The target is a DUF4180 domain-containing protein from Bacteroidota.

Target sequence: MQLIAHRIANKNIAELIISKEIFTTLEDATDLMGDVYYQGFDKLIVYQKNINPSFFDLKTKLAGEILQKFATYKLQLAIVGDFNFDSKSLTDFIYESNKGNLINFKSTLQLALN

Starting binder sequence: SAEAREELREIIELLEGLSDEAREKFSDALFEAFLKVVAELKEILESEDEDEISEEVLFNAQIVYALVELKLQ

A model of the two together, with the target as the first chain:
């Protein structure tokens, strides 16, 4: 596991480089958040390809619990993946939802760094 | 697939169950966007083409639900 530091403007952003799945349990995610916090980062960027496929499955409740932890710790999260939001309704919802700026879905690293 | 269709149905039911709380807690703009997304998902669910319920559609619905739950806390 490696955290690549991006020191941009007034933000300290960690890009996670890892070869295994993340967000497999709440404990796993909390440990990662601790590492990010200890190193003084304000935002974590992760790649969708590294996220446990069951993370978004409603039956696991992982997404709700883990995203709540990010919100509680005021640690921003960006997930980079192939998010093709061709739907105008979905695009508008994501736009309005992102106004809190804690949890973002981005198509590229460059967009996630903004 | 039939599994993806059933999961989408479950997500839509959960979202509709949150509509009253969303009306109370969301800004007007966010609530209007929420209603439009739910309506689109319902149109997709009523499609006769099983292949329209792709992994991408299901994933997008899951993202919507996770964000709605977060915003209501």
């Amino acid at each position: 596991m490696q955290l690549i530091a991006h020191r941009i403007a007034n933000k300290n952003i960690a890009e996670l480089i890892i070869s295994k799945e993340i967000f497999t349990t709440l404990e796993d995610a909390t440990d990662l958040m601790g590492d990010v916090y200890y190193q003084g980062f304000d935002k974590l960027i992760v790649y969708q390809k590294n996220i446990n496929p069951s993370f978004f499955d409603l039956k696991t409740k992982l997404a709700g619990e883990i995203l709540q932890k990010f919100a509680t710790y005021k640690l921003q999260l960006a997930i980079v993946g192939d998010f093709n939001f061709d739907s105008k309704s979905l695009t508008d919802f994501i736009y309005e939802s992102n106004k809190g700026n804690l949890i973002n879905f981005k198509s590229t690293l460059q967009l996630a760094l903004n | 697939s039939a599994e993806a269709r059933e999961e989408l149905r479950e997500i839509i039911e959960l979202l509709e169950g949150l509509s009253d709380e969303a009306r109370e807690k969301f800004s007007d703009a966010l609530f209007e966007a929420f209603l439009k997304v739910v309506a689109e998902l319902k149109e997709i669910l009523e499609s006769e083409d099983e292949d329209e319920i792709s992994e991408e559609v299901l994933f997008n619905a899951q993202i919507v639900y996770a964000l709605v739950e977060l915003k209501l806390q």

All structures and outcomes here are computed predictions, and none has been tested by experiment.

The first variant carries Y65I, in the binder's third helix, and ranks lower than the starting design. Tyr65 rests against the target's Leu58, as does the isoleucine. The aromatic ring may cover that leucine better, and a new salt bridge from binder Glu10 to target Lys59 does not make up the difference.

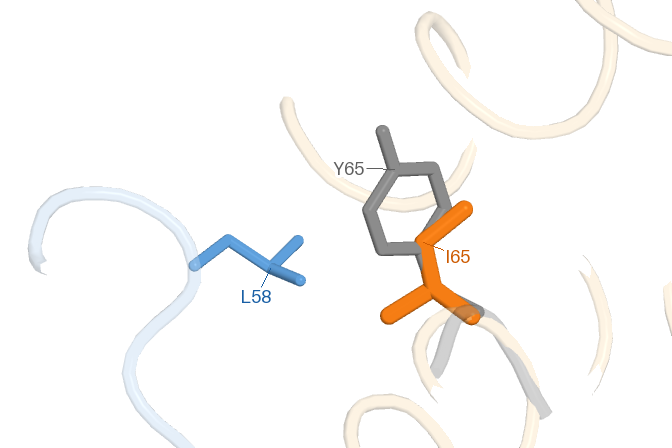
Y65I beside target Leu58, with the old side chain in gray, the new one in orange and the target in blue. Only one of the repeated predictions is pictured each time, with dashes for its possible hydrogen bonds; the text goes by what most predictions agree on, which may be fewer bonds.

V68F, also in helix 3, is inferior to the starting design by the score. Val68 sits against target Phe93, whereas the new phenylalanine cannot be placed reliably. The ring may be too bulky, though the uncertain structure leaves that a guess.

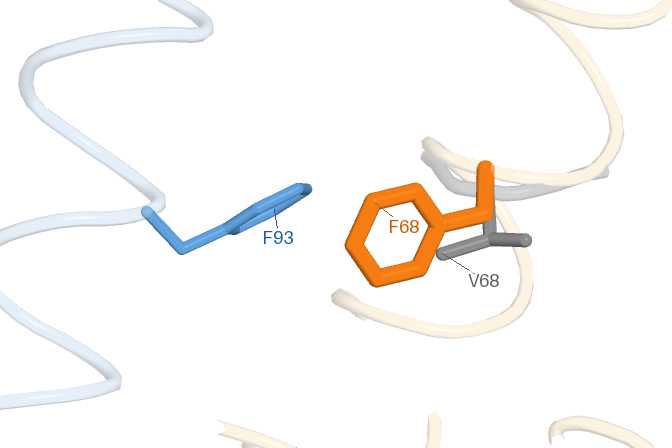
V68F with target Phe93.

With V37A in helix 2, the design ranks lower. Valine fits against Ser89 and Phe93 of the target, and alanine hardly reaches either, so the smaller side chain probably leaves this patch underfilled. Binder Ile63 also loses contact with target Phe56.

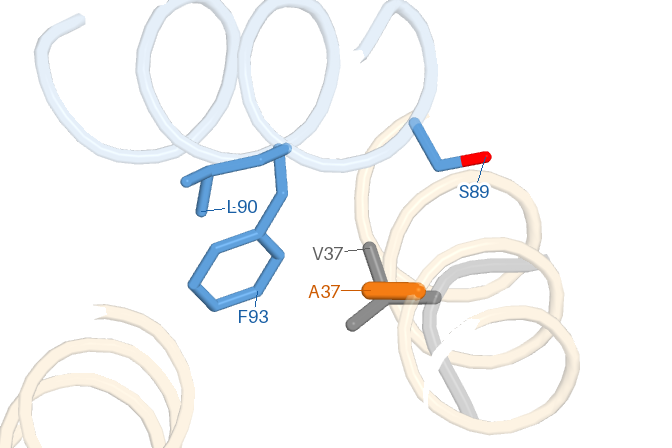
V37A near target Ser89, Leu90 and Phe93.

A29G, earlier in helix 2, ranks far higher and becomes the running best. Ala29 leans on target Glu96, which the glycine only grazes. New packing appears elsewhere: binder Glu10 meets target Leu58, binder Ala66 meets target Phe56, and binder Leu67 meets target Ile103. Glycine usually costs helix stability, but removing the methyl group here may let the binder settle more closely onto the target.

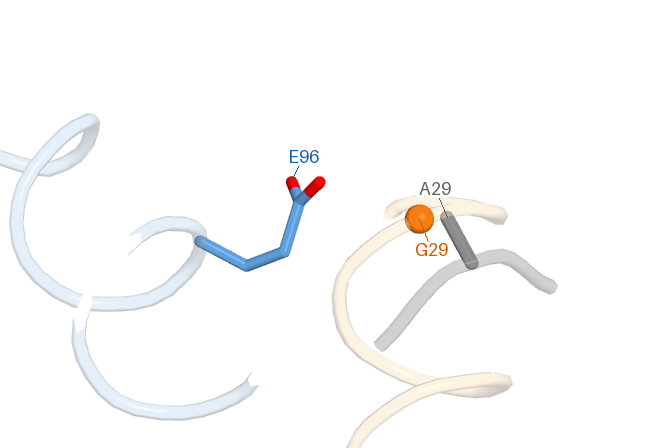
A29G next to target Glu96.

The helix 2 mutation E40Q ranks far lower than the running best. Glu40 hydrogen-bonds to target Ser87 and Ser89, and glutamine keeps both partners while adding packing against Ser89. A charged carboxylate may accept these bonds better than a neutral amide. The recently gained contacts of binder Glu10 and Ala66 also disappear.

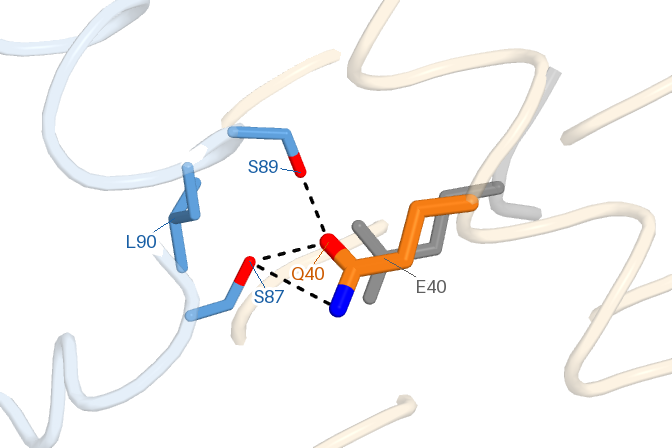
E40Q with target Ser87, Ser89 and Leu90.

I63M, in helix 3, is superior by the score and is carried forward with A29G. Ile63 touches target Phe56 and Phe105, and methionine keeps both while extending to Phe85. Its longer, flexible side chain seems to suit this aromatic cluster. The gain comes even though binder Glu10 parts from target Leu58, and binder Phe34 from target Phe93.

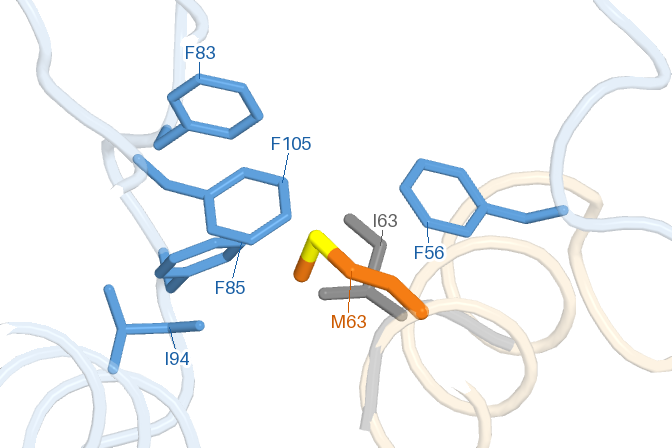
I63M among target Phe56, Phe83, Phe85 and Phe105.

One turn further along, L67M yields a variant that ranks lower. Leucine and methionine both lie against target Phe93, Ile103 and Phe105, and binder Ala33 gains contact with target Asp92, so the contacts do not explain the drop. Methionine may pay for its flexibility without reaching anything new.

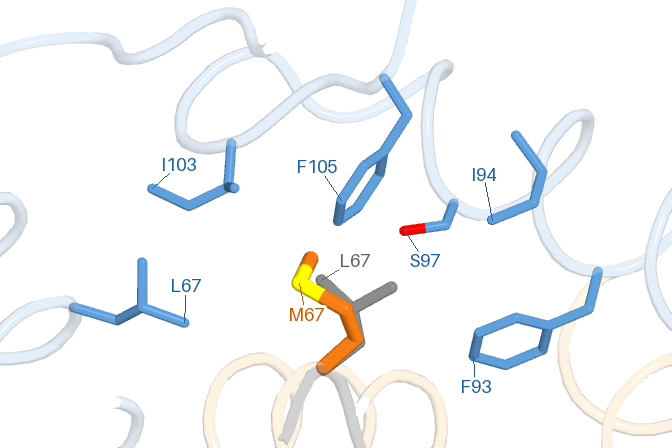
Binder mutation L67M amid target Phe93, Ile103 and Phe105.

At the same position, L67I ranks higher and joins A29G and I63M in the running best. Isoleucine stays on target Phe93 and Phe105 but gives up Ile103, while binder Leu70 picks up target Leu102. Taken with the methionine result, this suggests that a compact, beta-branched shape fits the site best.

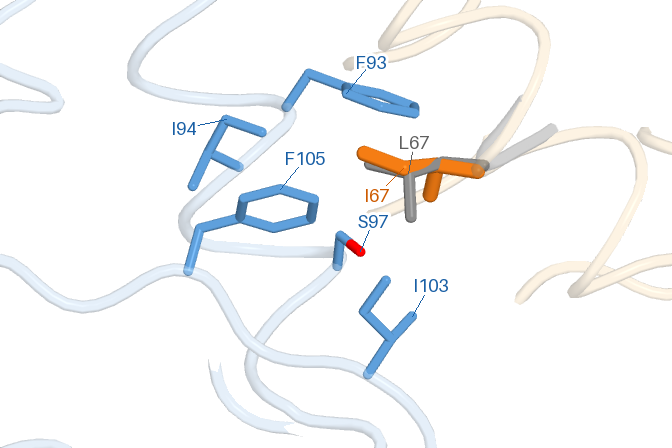
Binder mutation L67I with target Phe93, Ile103 and Phe105.

A39E, in helix 2, leaves the ranking about the same and is not kept. Neither alanine nor glutamate makes lasting contact with the target, which is probably why the added charge matters little.

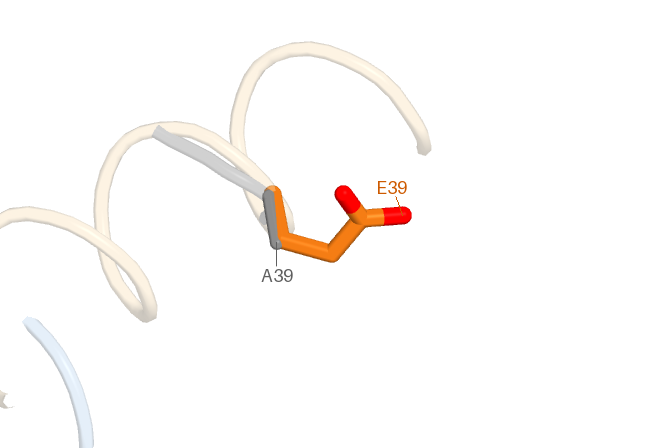
A39E, with no target residue near enough to be drawn.

L70I, near the end of helix 3, is about level with the running best, so Leu70 stays. Leucine spans the target's Leu67, Leu102 and Ile103, while isoleucine retains only target Leu67. The wider reach appears dispensable as long as the side chain remains hydrophobic.

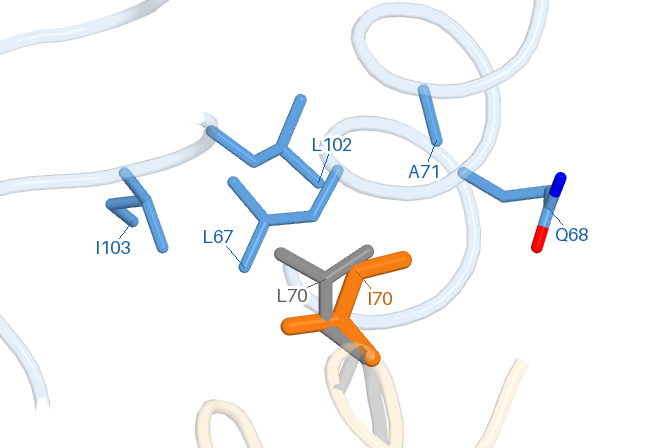
L70I near target Leu67, Leu102 and Ile103.

By the score, the helix 3 variant Q62M is far inferior. Gln62 lies against target Phe56, but methionine only brushes that ring and target Leu58. Binder Ala66 loses its contact with the ring too. A more hydrophobic side chain thus packs less well here, and the looser cover over target Phe56 is a likely cause of the fall.

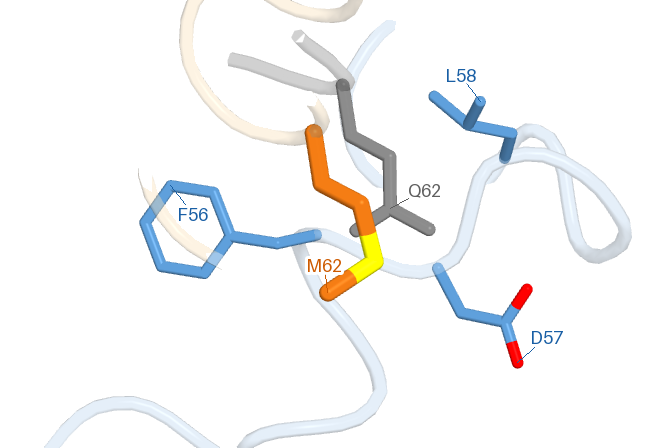
Q62M alongside target Phe56, Asp57 and Leu58.

In helix 1, I11M ranks far lower. Both side chains meet target Leu58, and no change in contacts accounts for so large a loss. The stiffer isoleucine may hold a shape that methionine cannot.

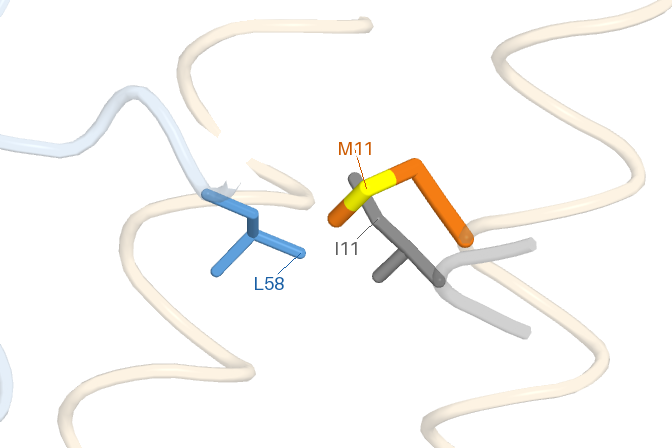
I11M beside target Leu58.

L30G, in helix 2, ranks far below the running best. Leu30 covers target Phe93 and Glu96, and glycine scarcely touches them. Binder Lys71 also loses its packing and backbone hydrogen bond with target Ser97, and new contacts, including binder Phe26 on target Phe93, do not compensate. Unlike the neighbouring position 29, this site seems to need its side chain, and adjacent glycines may also weaken the helix.

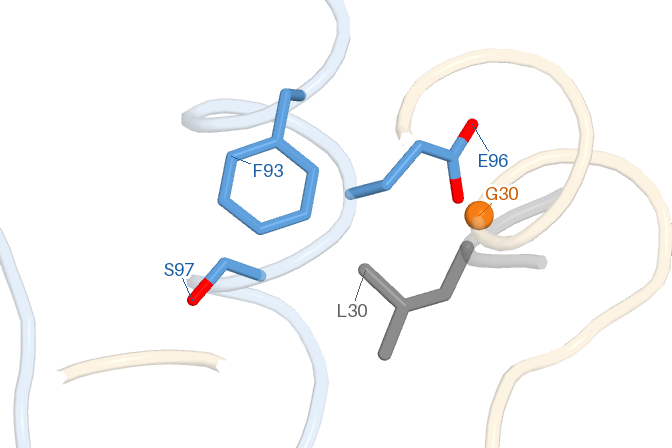
L30G with target Phe93, Glu96 and Ser97.

M63I restores the starting residue in helix 3 and is far inferior by the score. Isoleucine keeps target Phe56 and Phe105 but trades Phe85 for Phe83, and binder Asn60 also lets go of target Phe85. A new hydrogen bond from binder Glu56 to target Asn84 does not rescue the variant. Methionine is therefore favored with either leucine or isoleucine at binder position 67, plausibly because it reaches target Phe85.

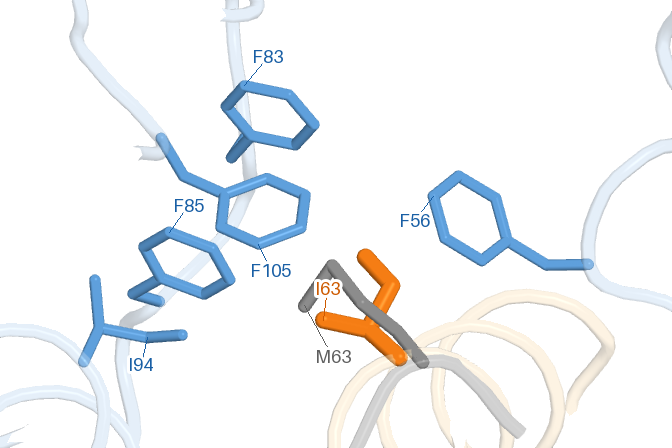
M63I among target Phe56, Phe83, Phe85 and Phe105.

The variant with A66M, in helix 3, ranks far lower. Alanine touches only target Phe56, while methionine also reaches the target's Ala63, Leu67 and Phe105. However, binder Met63 loses target Phe56 and gains Phe83. The larger residue probably crowds a well-placed neighbour, at a cost that its own added contacts cannot repay.

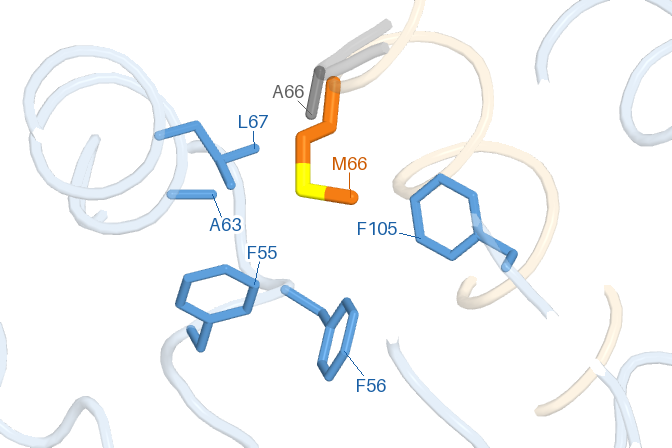
A66M with target Phe56, Ala63, Leu67 and Phe105.

L70K, in helix 3, proves far inferior to the running best by the score. Lysine remains against target Leu67 and Leu102, loses Ile103 and forms a hydrogen bond to Gln68. Since isoleucine at this position also loses target Ile103 without penalty, the likelier problem is placing a charge on a hydrophobic patch.

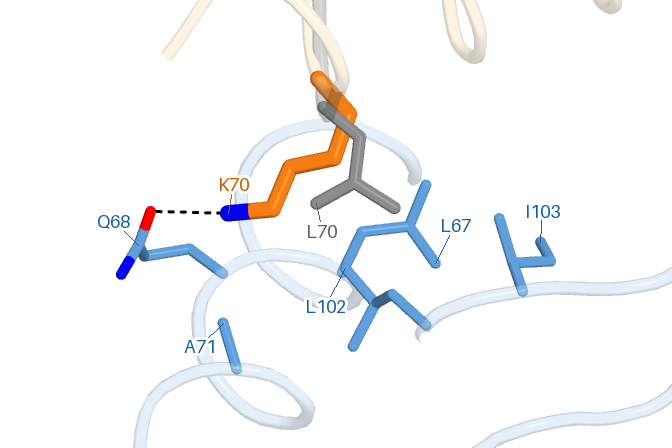
L70K near target Leu67, Gln68, Leu102 and Ile103.

With F59D, early in helix 3, the design ranks lower. Phe59 rests on target Phe56, whereas aspartate finds no stable partner on the target. Losing the ring-to-ring packing probably outweighs a new hydrogen bond from binder Gln62 to the backbone of target Asp57.

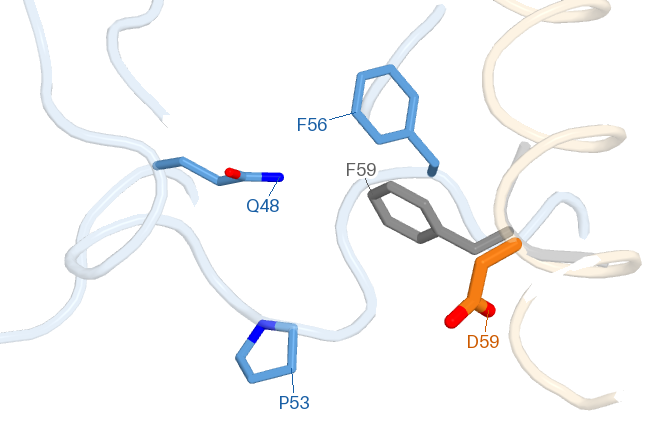
F59D with target Gln48, Pro53 and Phe56.

The charge reversal E69K, in helix 3, ranks about the same and is not carried forward. Glu69 only skims target Gly64, and lysine makes no persistent contact, so charge seems to count for little at this edge of the interface.

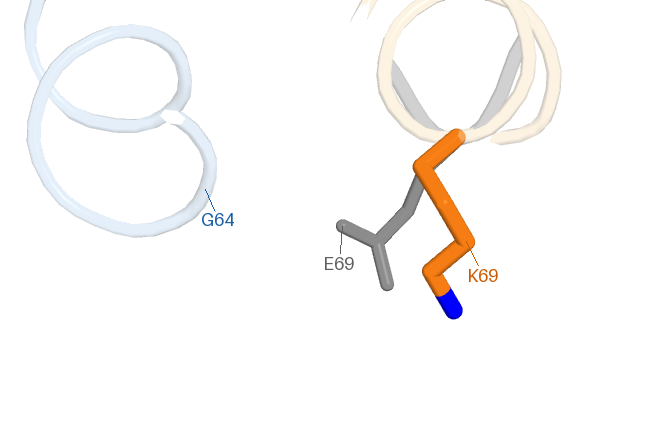
E69K next to target Gly64.

The best design overall combines A29G, I63M and L67I. It ranks far higher than the starting design, and its interface is predicted with confidence.

Final binder sequence: SAEAREELREIIELLEGLSDEAREKFSDGLFEAFLKVVAELKEILESEDEDEISEEVLFNAQMVYAIVELKLQ

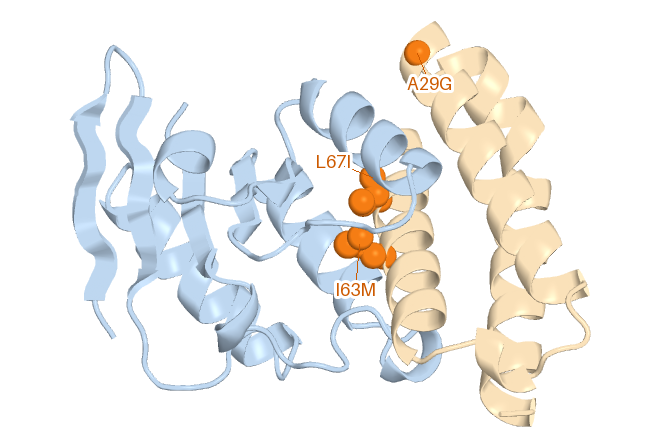
The whole final complex, with the target in pale blue, the binder in pale orange and the side chains that differ from the start as orange spheres.

The predictions favor a binder that fits closely over the target's aromatic surface of Phe56, Phe85, Phe93 and Phe105. Helix 3 carries most of that interface. It does best with a long, flexible methionine at 63, reaching target Phe85, and a compact isoleucine at 67, against target Phe93 and Phe105. Around target Phe56, the preferred binder residues are an aromatic ring at 59, glutamine at 62 and a small alanine at 66. Binder position 70 takes leucine or isoleucine about equally well.

On helix 2, the predictions favor glycine at 29, substantial hydrophobic side chains at 30 and 37 to cover target Phe93, and glutamate at 40 to hydrogen-bond with target Ser87 and Ser89. Binder Ile11 and Tyr65 are the preferred partners for target Leu58 among those tried. Binder positions 39 and 69 lie outside the main contact area and tolerate the charge changes tested.

The predictions argue against trimming binder positions 30 or 37, adding bulk at 66 or 68, neutralizing 40, or putting aspartate at 59 or lysine at 70. Methionine helps at 63 but hurts at 11, 62, 66 and 67, which suggests that this target rewards the fit of each side chain more than added length or hydrophobicity.